Client: The target is the carrier domain of the nonribosomal peptide synthetase vlms from Lecanicillium sp.

Target sequence: SSMSTVEQELRQIWSKVLDVPLRSVTYSANFFSLGGDSITAMQVVSACRARGIIVTVRKVLDCQTIPQLALAAESQA

Starting nanobody: QVQLQESGGGLVQAGGSLRLSCAAAGRTESIDDIGWFRQAPGKEREFVGTMLLEDGEPYYADSVKGRFIISRDNAKNTVYLQMNSLKPEDTAVYYCAAFPWGGSMDDFATYWGQGTQVTVSS

The predicted pose of the binder on its target:
């Protein structure tokens, strides 16, 4: 019922890396529509690693919403 | 706090090979995550490939997949870009960028090298 820990951390990471308000990073928000690109994708990967969340650049670019990326991160564990 | 220096660029005929190096200074031990980018005249900077420090398989842009190979030498604090089967469209200034591991949300700075010119003649 509640947002997972990984989803919560990803929202915070996207908000900081993309320089958008946290409320703008909704479950349906699209990484590229929020201004994401390959550079910010690398920054997301690095910020995730600092939090113990392992994702690849491919997954950040392919999984365009928070729930999609969170699922990809969990399935790689 | 990280200074990156690319080297190894030059002029090469189409079909040839070059190996670029990205050496880090300022941080003492290793480069966490390194991305290679390039910028051709009149174009935006584009992603070439990356090598993540942990569990990462190198990831490449489609335009270079199968021709470029990223490797690293942690003892020398250096990441390499081996460029094979070069084409004139690979002509660009090549940059490496470091995405340092940080322990906080505010520690996600990107550090860029000065770039090295690669020119592929037909």

Consultant: Every structure and outcome here is computed, so changes in affinity are predictions rather than measurements.

Client: Numbering each chain sequentially, what does Y59F in the binder's CDR2 do?

Consultant: Predicted affinity is essentially unchanged, so the starting design remains the reference. Tyr59 rests against the target's Val57 and Arg58. Phenylalanine keeps both contacts and also reaches Leu61, which suggests the hydroxyl is dispensable.

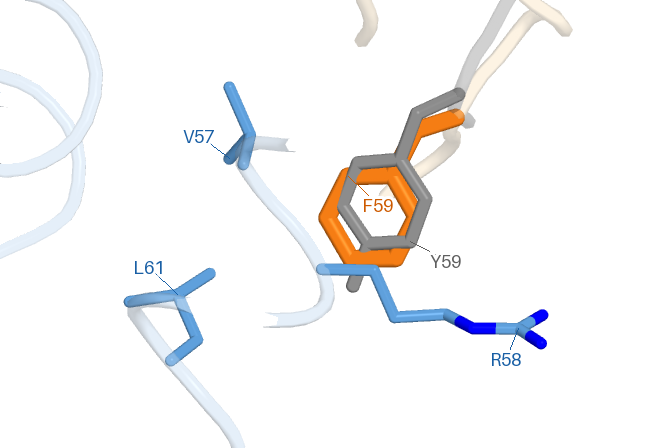
Y59F beside target Val57, Arg58 and Leu61, with the old side chain gray, the new one orange and target residues blue. Only one of the repeated predictions is pictured each time, with dashes for its possible hydrogen bonds; a bond that most other predictions lack is treated as absent in the text.

Client: What about F99Y in CDR3?

Consultant: Predicted affinity decreases sharply. Phe99 lies against the target's Met42 and Gln43, and its backbone hydrogen-bonds to Ser46. With tyrosine, no reliable binding pose emerges. The added hydroxyl may be hard to accommodate against this helix.

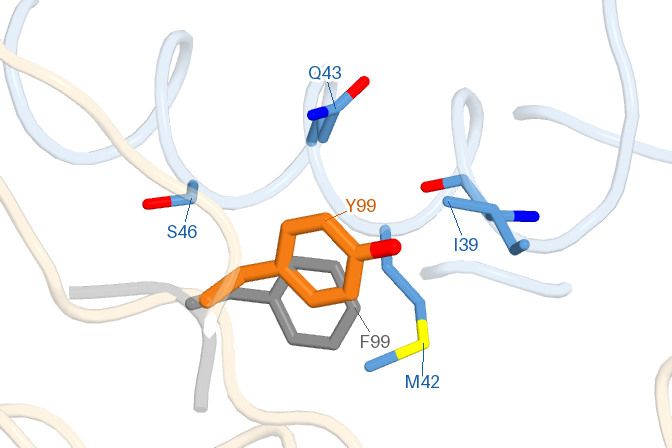
F99Y with target Ile39, Met42, Gln43 and Ser46.

Client: And G102S, in the same loop?

Consultant: Predicted affinity increases, and this becomes the reference. Neither glycine nor serine holds a steady target contact here. Elsewhere, binder Asp32 gains a salt bridge to target Arg49, while binder Met105 loses touch with Gln12. Serine may act indirectly by restricting the loop's flexibility.

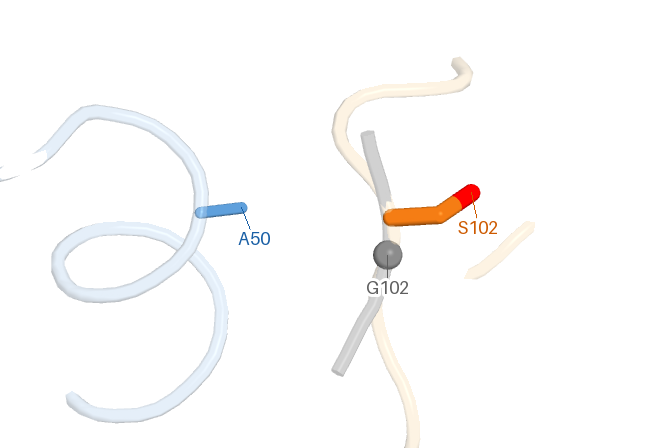
G102S near target Ala50.

Client: With Ser102 in place, how do D33Q in CDR1 and F99M fare together?

Consultant: Predicted affinity holds about level, and neither edit is kept. Asp33 only grazes the target's Met42, Ser46 and Arg49, whereas Gln33 packs against Met42 and hydrogen-bonds to its backbone and to Ser46. Met99 retains Met42 and Gln43 but loses the Ile39 contact and Ser46 backbone bond that Phe99 makes in the reference. Gains and losses may cancel.

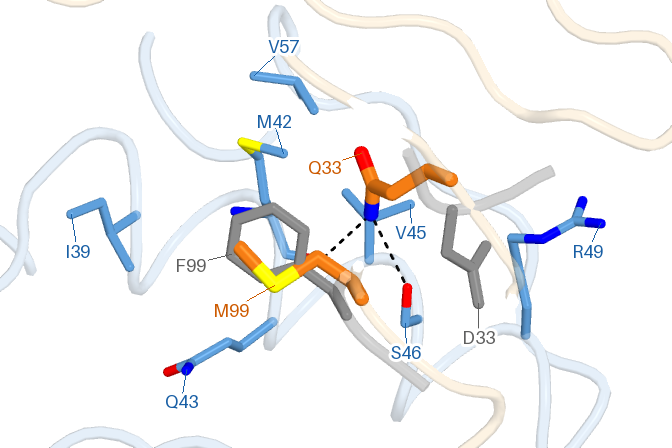
D33Q and F99M with target Ile39, Met42, Gln43, Val45, Ser46, Arg49 and Val57.

Client: What happens with G103K in CDR3?

Consultant: There is no appreciable change in predicted affinity, so the reference stands. Lysine, like glycine, only brushes target Ala50. The binder loses Asp32's salt bridge to Arg49 and Glu54's contact with target Ile54, apparently at little cost.

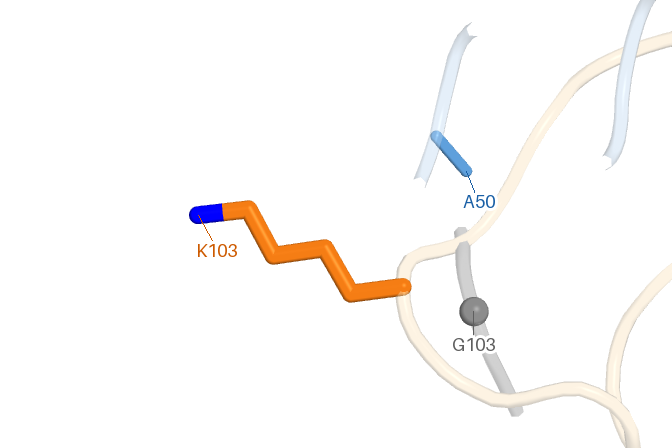
G103K near target Ala50.

Client: How does D32E in CDR1 compare?

Consultant: It decreases predicted affinity and is dropped. Asp32 lies against target Arg49 and pairs with its charge, while Glu32 makes no lasting contact. The longer side chain may misplace the carboxylate, although G103K loses the same bridge without a penalty, so that explanation is incomplete.

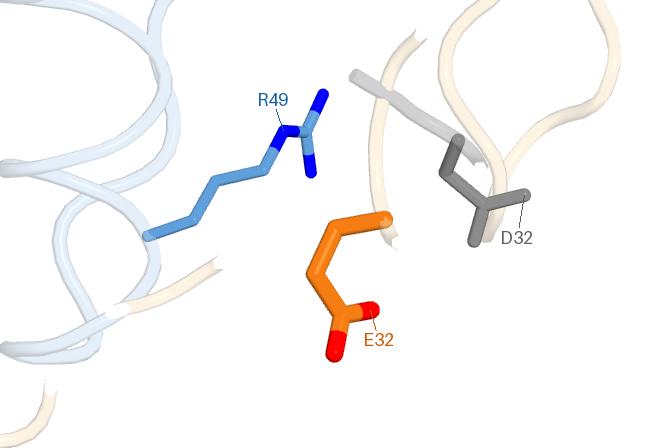
D32E with target Arg49.

Client: What about G35T in CDR1 with W101Q in CDR3?

Consultant: Predicted affinity decreases, and both are discarded. In the reference, Gly35 just grazes target Met42, and Trp101 covers Ser46, Ala47 and Ala50. The variant has no dependable pose. Losing the broad ring over those small residues could hurt, as could added bulk at 35, but the effects cannot be separated.

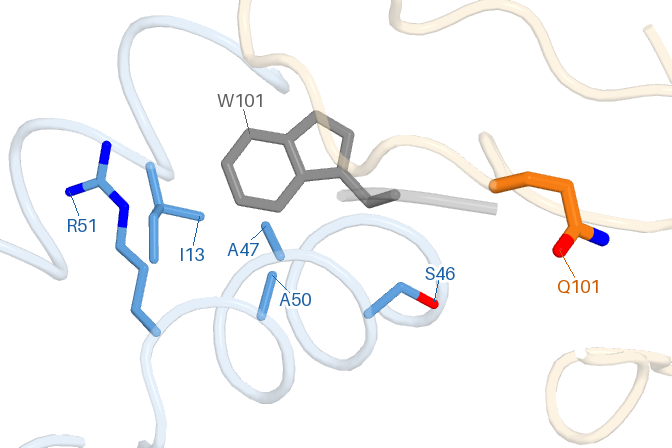
W101Q, with the variant laid onto the earlier design's pose, near target Ile13, Ser46, Ala47, Ala50 and Arg51.

Client: And F99M by itself?

Consultant: Alone, it decreases predicted affinity, so Phe99 stays. Methionine preserves the contacts with target Met42 and Gln43 and the backbone bond to Ser46, but misses Ile39. The flexible chain may fit less snugly. This also suggests that D33Q compensates for it in the earlier pair.

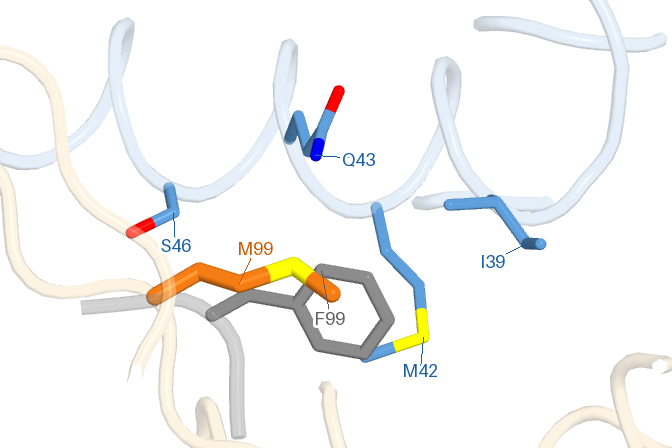
F99M with target Ile39, Met42, Gln43 and Ser46.

Client: What comes of combining Y59R and G103S?

Consultant: A large decrease in predicted affinity rules the pair out. Tyr59 normally leans on target Val57 and Arg58, and Gly103 skims Ala50, but the variant cannot be placed with confidence. Putting a positive charge beside Arg58 is a plausible cause, especially as position 103 tolerates lysine, though neither edit is isolated.

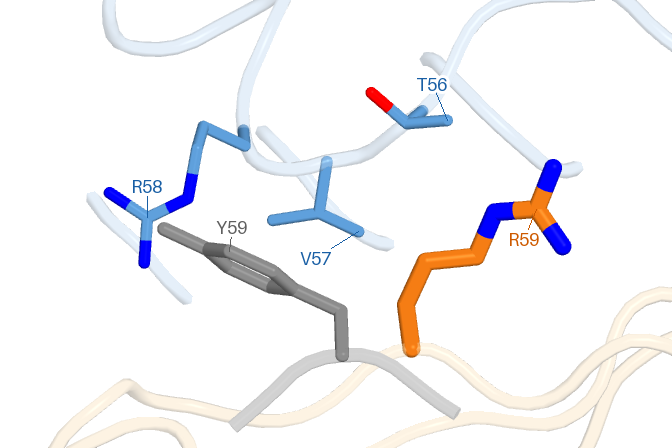
Y59R with target Thr56, Val57 and Arg58.

Client: How about D33L with F99I?

Consultant: Together they increase predicted affinity, giving a new reference. Leu33 packs against target Met42 and Ser46, which aspartate hardly reaches. Ile99 keeps Met42 and Gln43 but gives up Ile39 and its backbone bond to Ser46, while the binder's Ser102 backbone now bonds to that serine. Two branched hydrophobic side chains may enclose Met42 well, but the credit belongs to the pair.

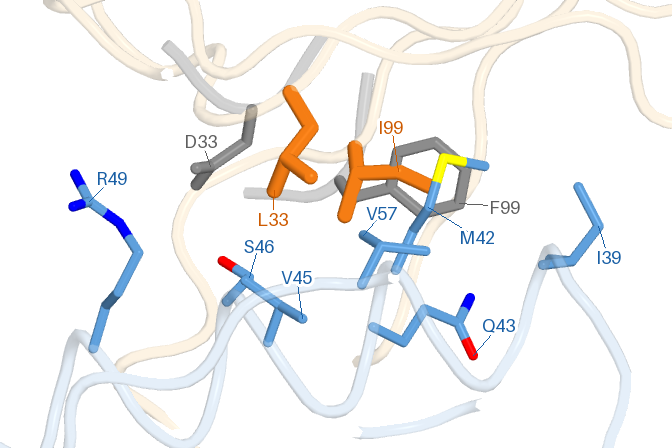
D33L and F99I with target Ile39, Met42, Gln43, Val45, Ser46, Arg49 and Val57.

Client: On that background, what does L52D in CDR2 do?

Consultant: Predicted affinity increases, and Asp52 joins the reference. Leucine simply rests against target Arg49, whereas aspartate forms a salt bridge with it. Binder Glu54 also settles against Arg49, while Leu33 loses its Ser46 contact. Complementing the arginine's charge probably explains the gain.

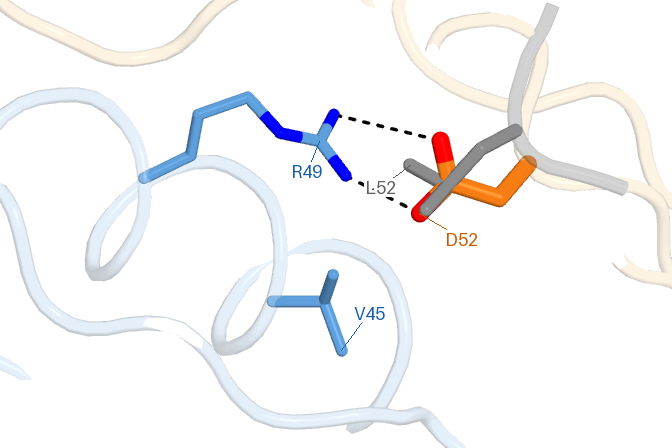
L52D with target Val45 and Arg49.

Client: What about D32Q together with F108Y in CDR3?

Consultant: Predicted affinity decreases steeply, and neither is adopted. Gln32 keeps aspartate's hydrogen bond to target Ser46 and touches Arg49, but cannot form the salt bridge. Tyr108 retains phenylalanine's contacts with Lys16 and Val17 and trades Gln43 for Ala47. The lost charge, the added hydroxyl or both could be responsible.

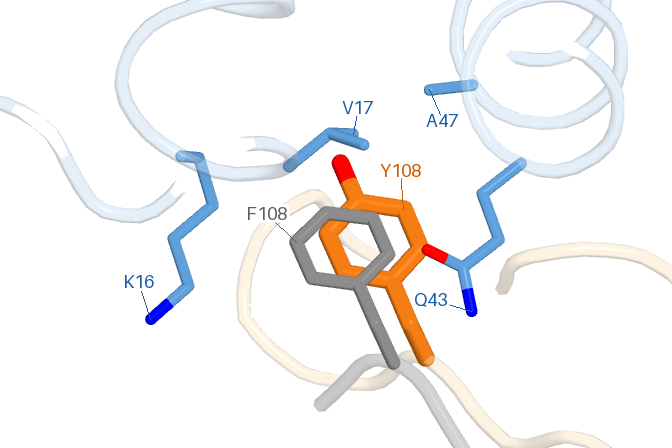
F108Y with target Lys16, Val17, Gln43 and Ala47.

Client: Does E29V in CDR1 change anything?

Consultant: The result is a decrease in predicted affinity, so Glu29 stays. Neither side chain makes steady contact with the target. However, the backbones of binder Pro100 and Ser102 both lose their hydrogen bonds to target Ser46. The effect seems indirect, and the contacts do not show how it arises.

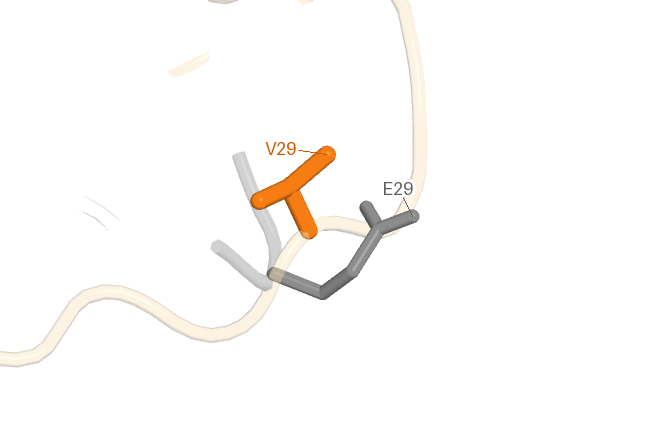
E29V, with no target residue close enough to be drawn.

Client: And Y59W?

Consultant: Predicted affinity decreases substantially, and the edit is set aside. Tryptophan touches target Val57, Arg58 and Leu61, just as tyrosine does in this reference, so the contacts do not explain the loss. The larger ring system may fit awkwardly.

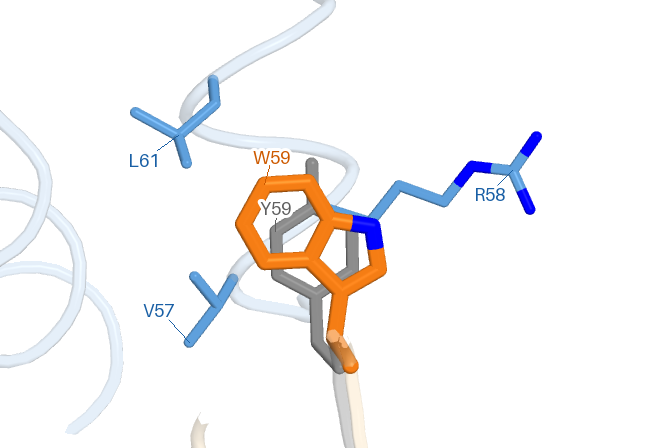
Y59W with target Val57, Arg58 and Leu61.

Client: How does Y59F fare on the current reference?

Consultant: Once again predicted affinity barely moves, and Tyr59 is retained. Phenylalanine meets the same target residues, Val57, Arg58 and Leu61. A six-membered aromatic ring seems to suit this patch with or without a hydroxyl.

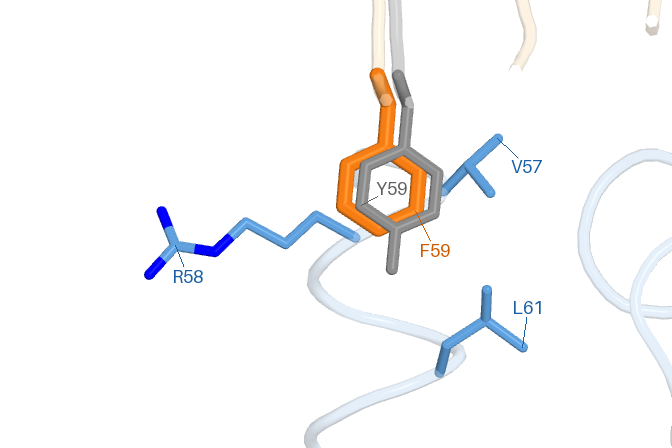
Y59F with target Val57, Arg58 and Leu61.

Client: What about G35R with T50Y in CDR2?

Consultant: The pair brings a large decrease in predicted affinity and is not kept. Gly35 sits at the edge of target Met42 and Thr50 touches Val57, but with both replaced no credible pose appears. Either bulky substitution could crowd the interface.

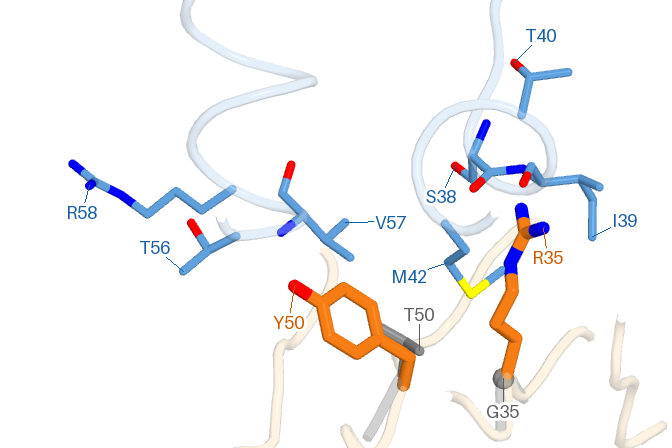
G35R and T50Y, with the variant laid onto the earlier design's pose, near target Ser38, Ile39, Thr40, Met42, Thr56, Val57 and Arg58.

Client: And F108D?

Consultant: Predicted affinity decreases markedly, leaving the reference unchanged. Phe108 packs against target Lys16, Val17 and Gln43, whereas aspartate only grazes Gln43 and forms no salt bridge with Lys16. Binder Leu33 and Met105 lose their contacts with Met42 and Arg51, respectively, and binder Lys65 comes close to the like-charged Arg58. This site appears to need nonpolar surface.

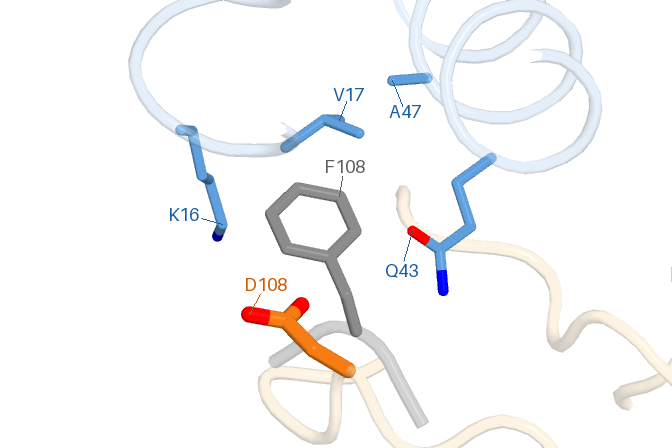
F108D with target Lys16, Val17, Gln43 and Ala47.

Client: Which design comes out best overall?

Consultant: The one carrying G102S, D33L, F99I and L52D. Its predicted affinity is far higher than the starting design's, and its modelled interface is moderately confident.

Final sequence: QVQLQESGGGLVQAGGSLRLSCAAAGRTESIDLIGWFRQAPGKEREFVGTMDLEDGEPYYADSVKGRFIISRDNAKNTVYLQMNSLKPEDTAVYYCAAIPWSGSMDDFATYWGQGTQVTVSS

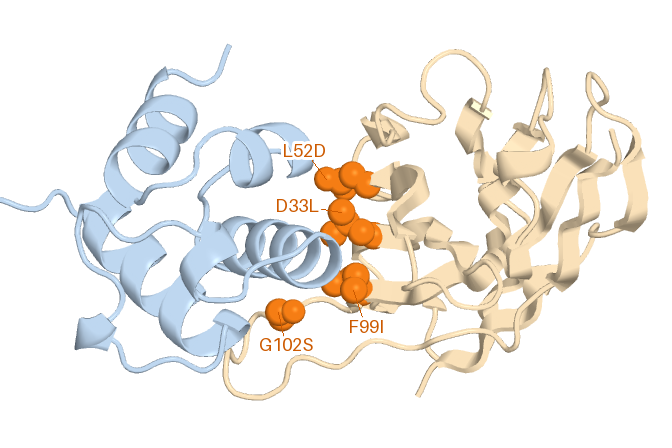
The whole final complex, with the target pale blue, the binder pale orange and side chains that differ from the start as orange spheres.

Client: So what does this target want from a binder?

Consultant: The predictions favor hydrophobic packing and charge pairing along the target helix bearing Met42, Gln43, Ser46 and Arg49. Binder Leu33 and Ile99, favored as a pair, cover Met42, while the short acidic side chains of Asp32 and Asp52 pair with Arg49. Ser102 is preferred to glycine, and its backbone joins Pro100's in hydrogen-bonding to Ser46.

Around that core, the predictions favor phenylalanine at binder position 108, against target Lys16, Val17 and Gln43, and tyrosine or phenylalanine at 59, against Val57, Arg58 and Leu61. Binder Trp101 covers Ala50, and the framework aromatics Phe37, Phe47 and Trp112 lie over Ser38 and Ile39, though their individual contributions are not isolated.

The predictions disfavor tyrosine at binder position 99, or methionine there as a lone edit, along with tryptophan at 59, aspartate at 108, glutamate at 32 and valine at 29. Larger residues at 35 and 50, arginine at 59, glutamine at 32 or 101 and tyrosine at 108 also warrant caution, although that evidence comes only from paired edits.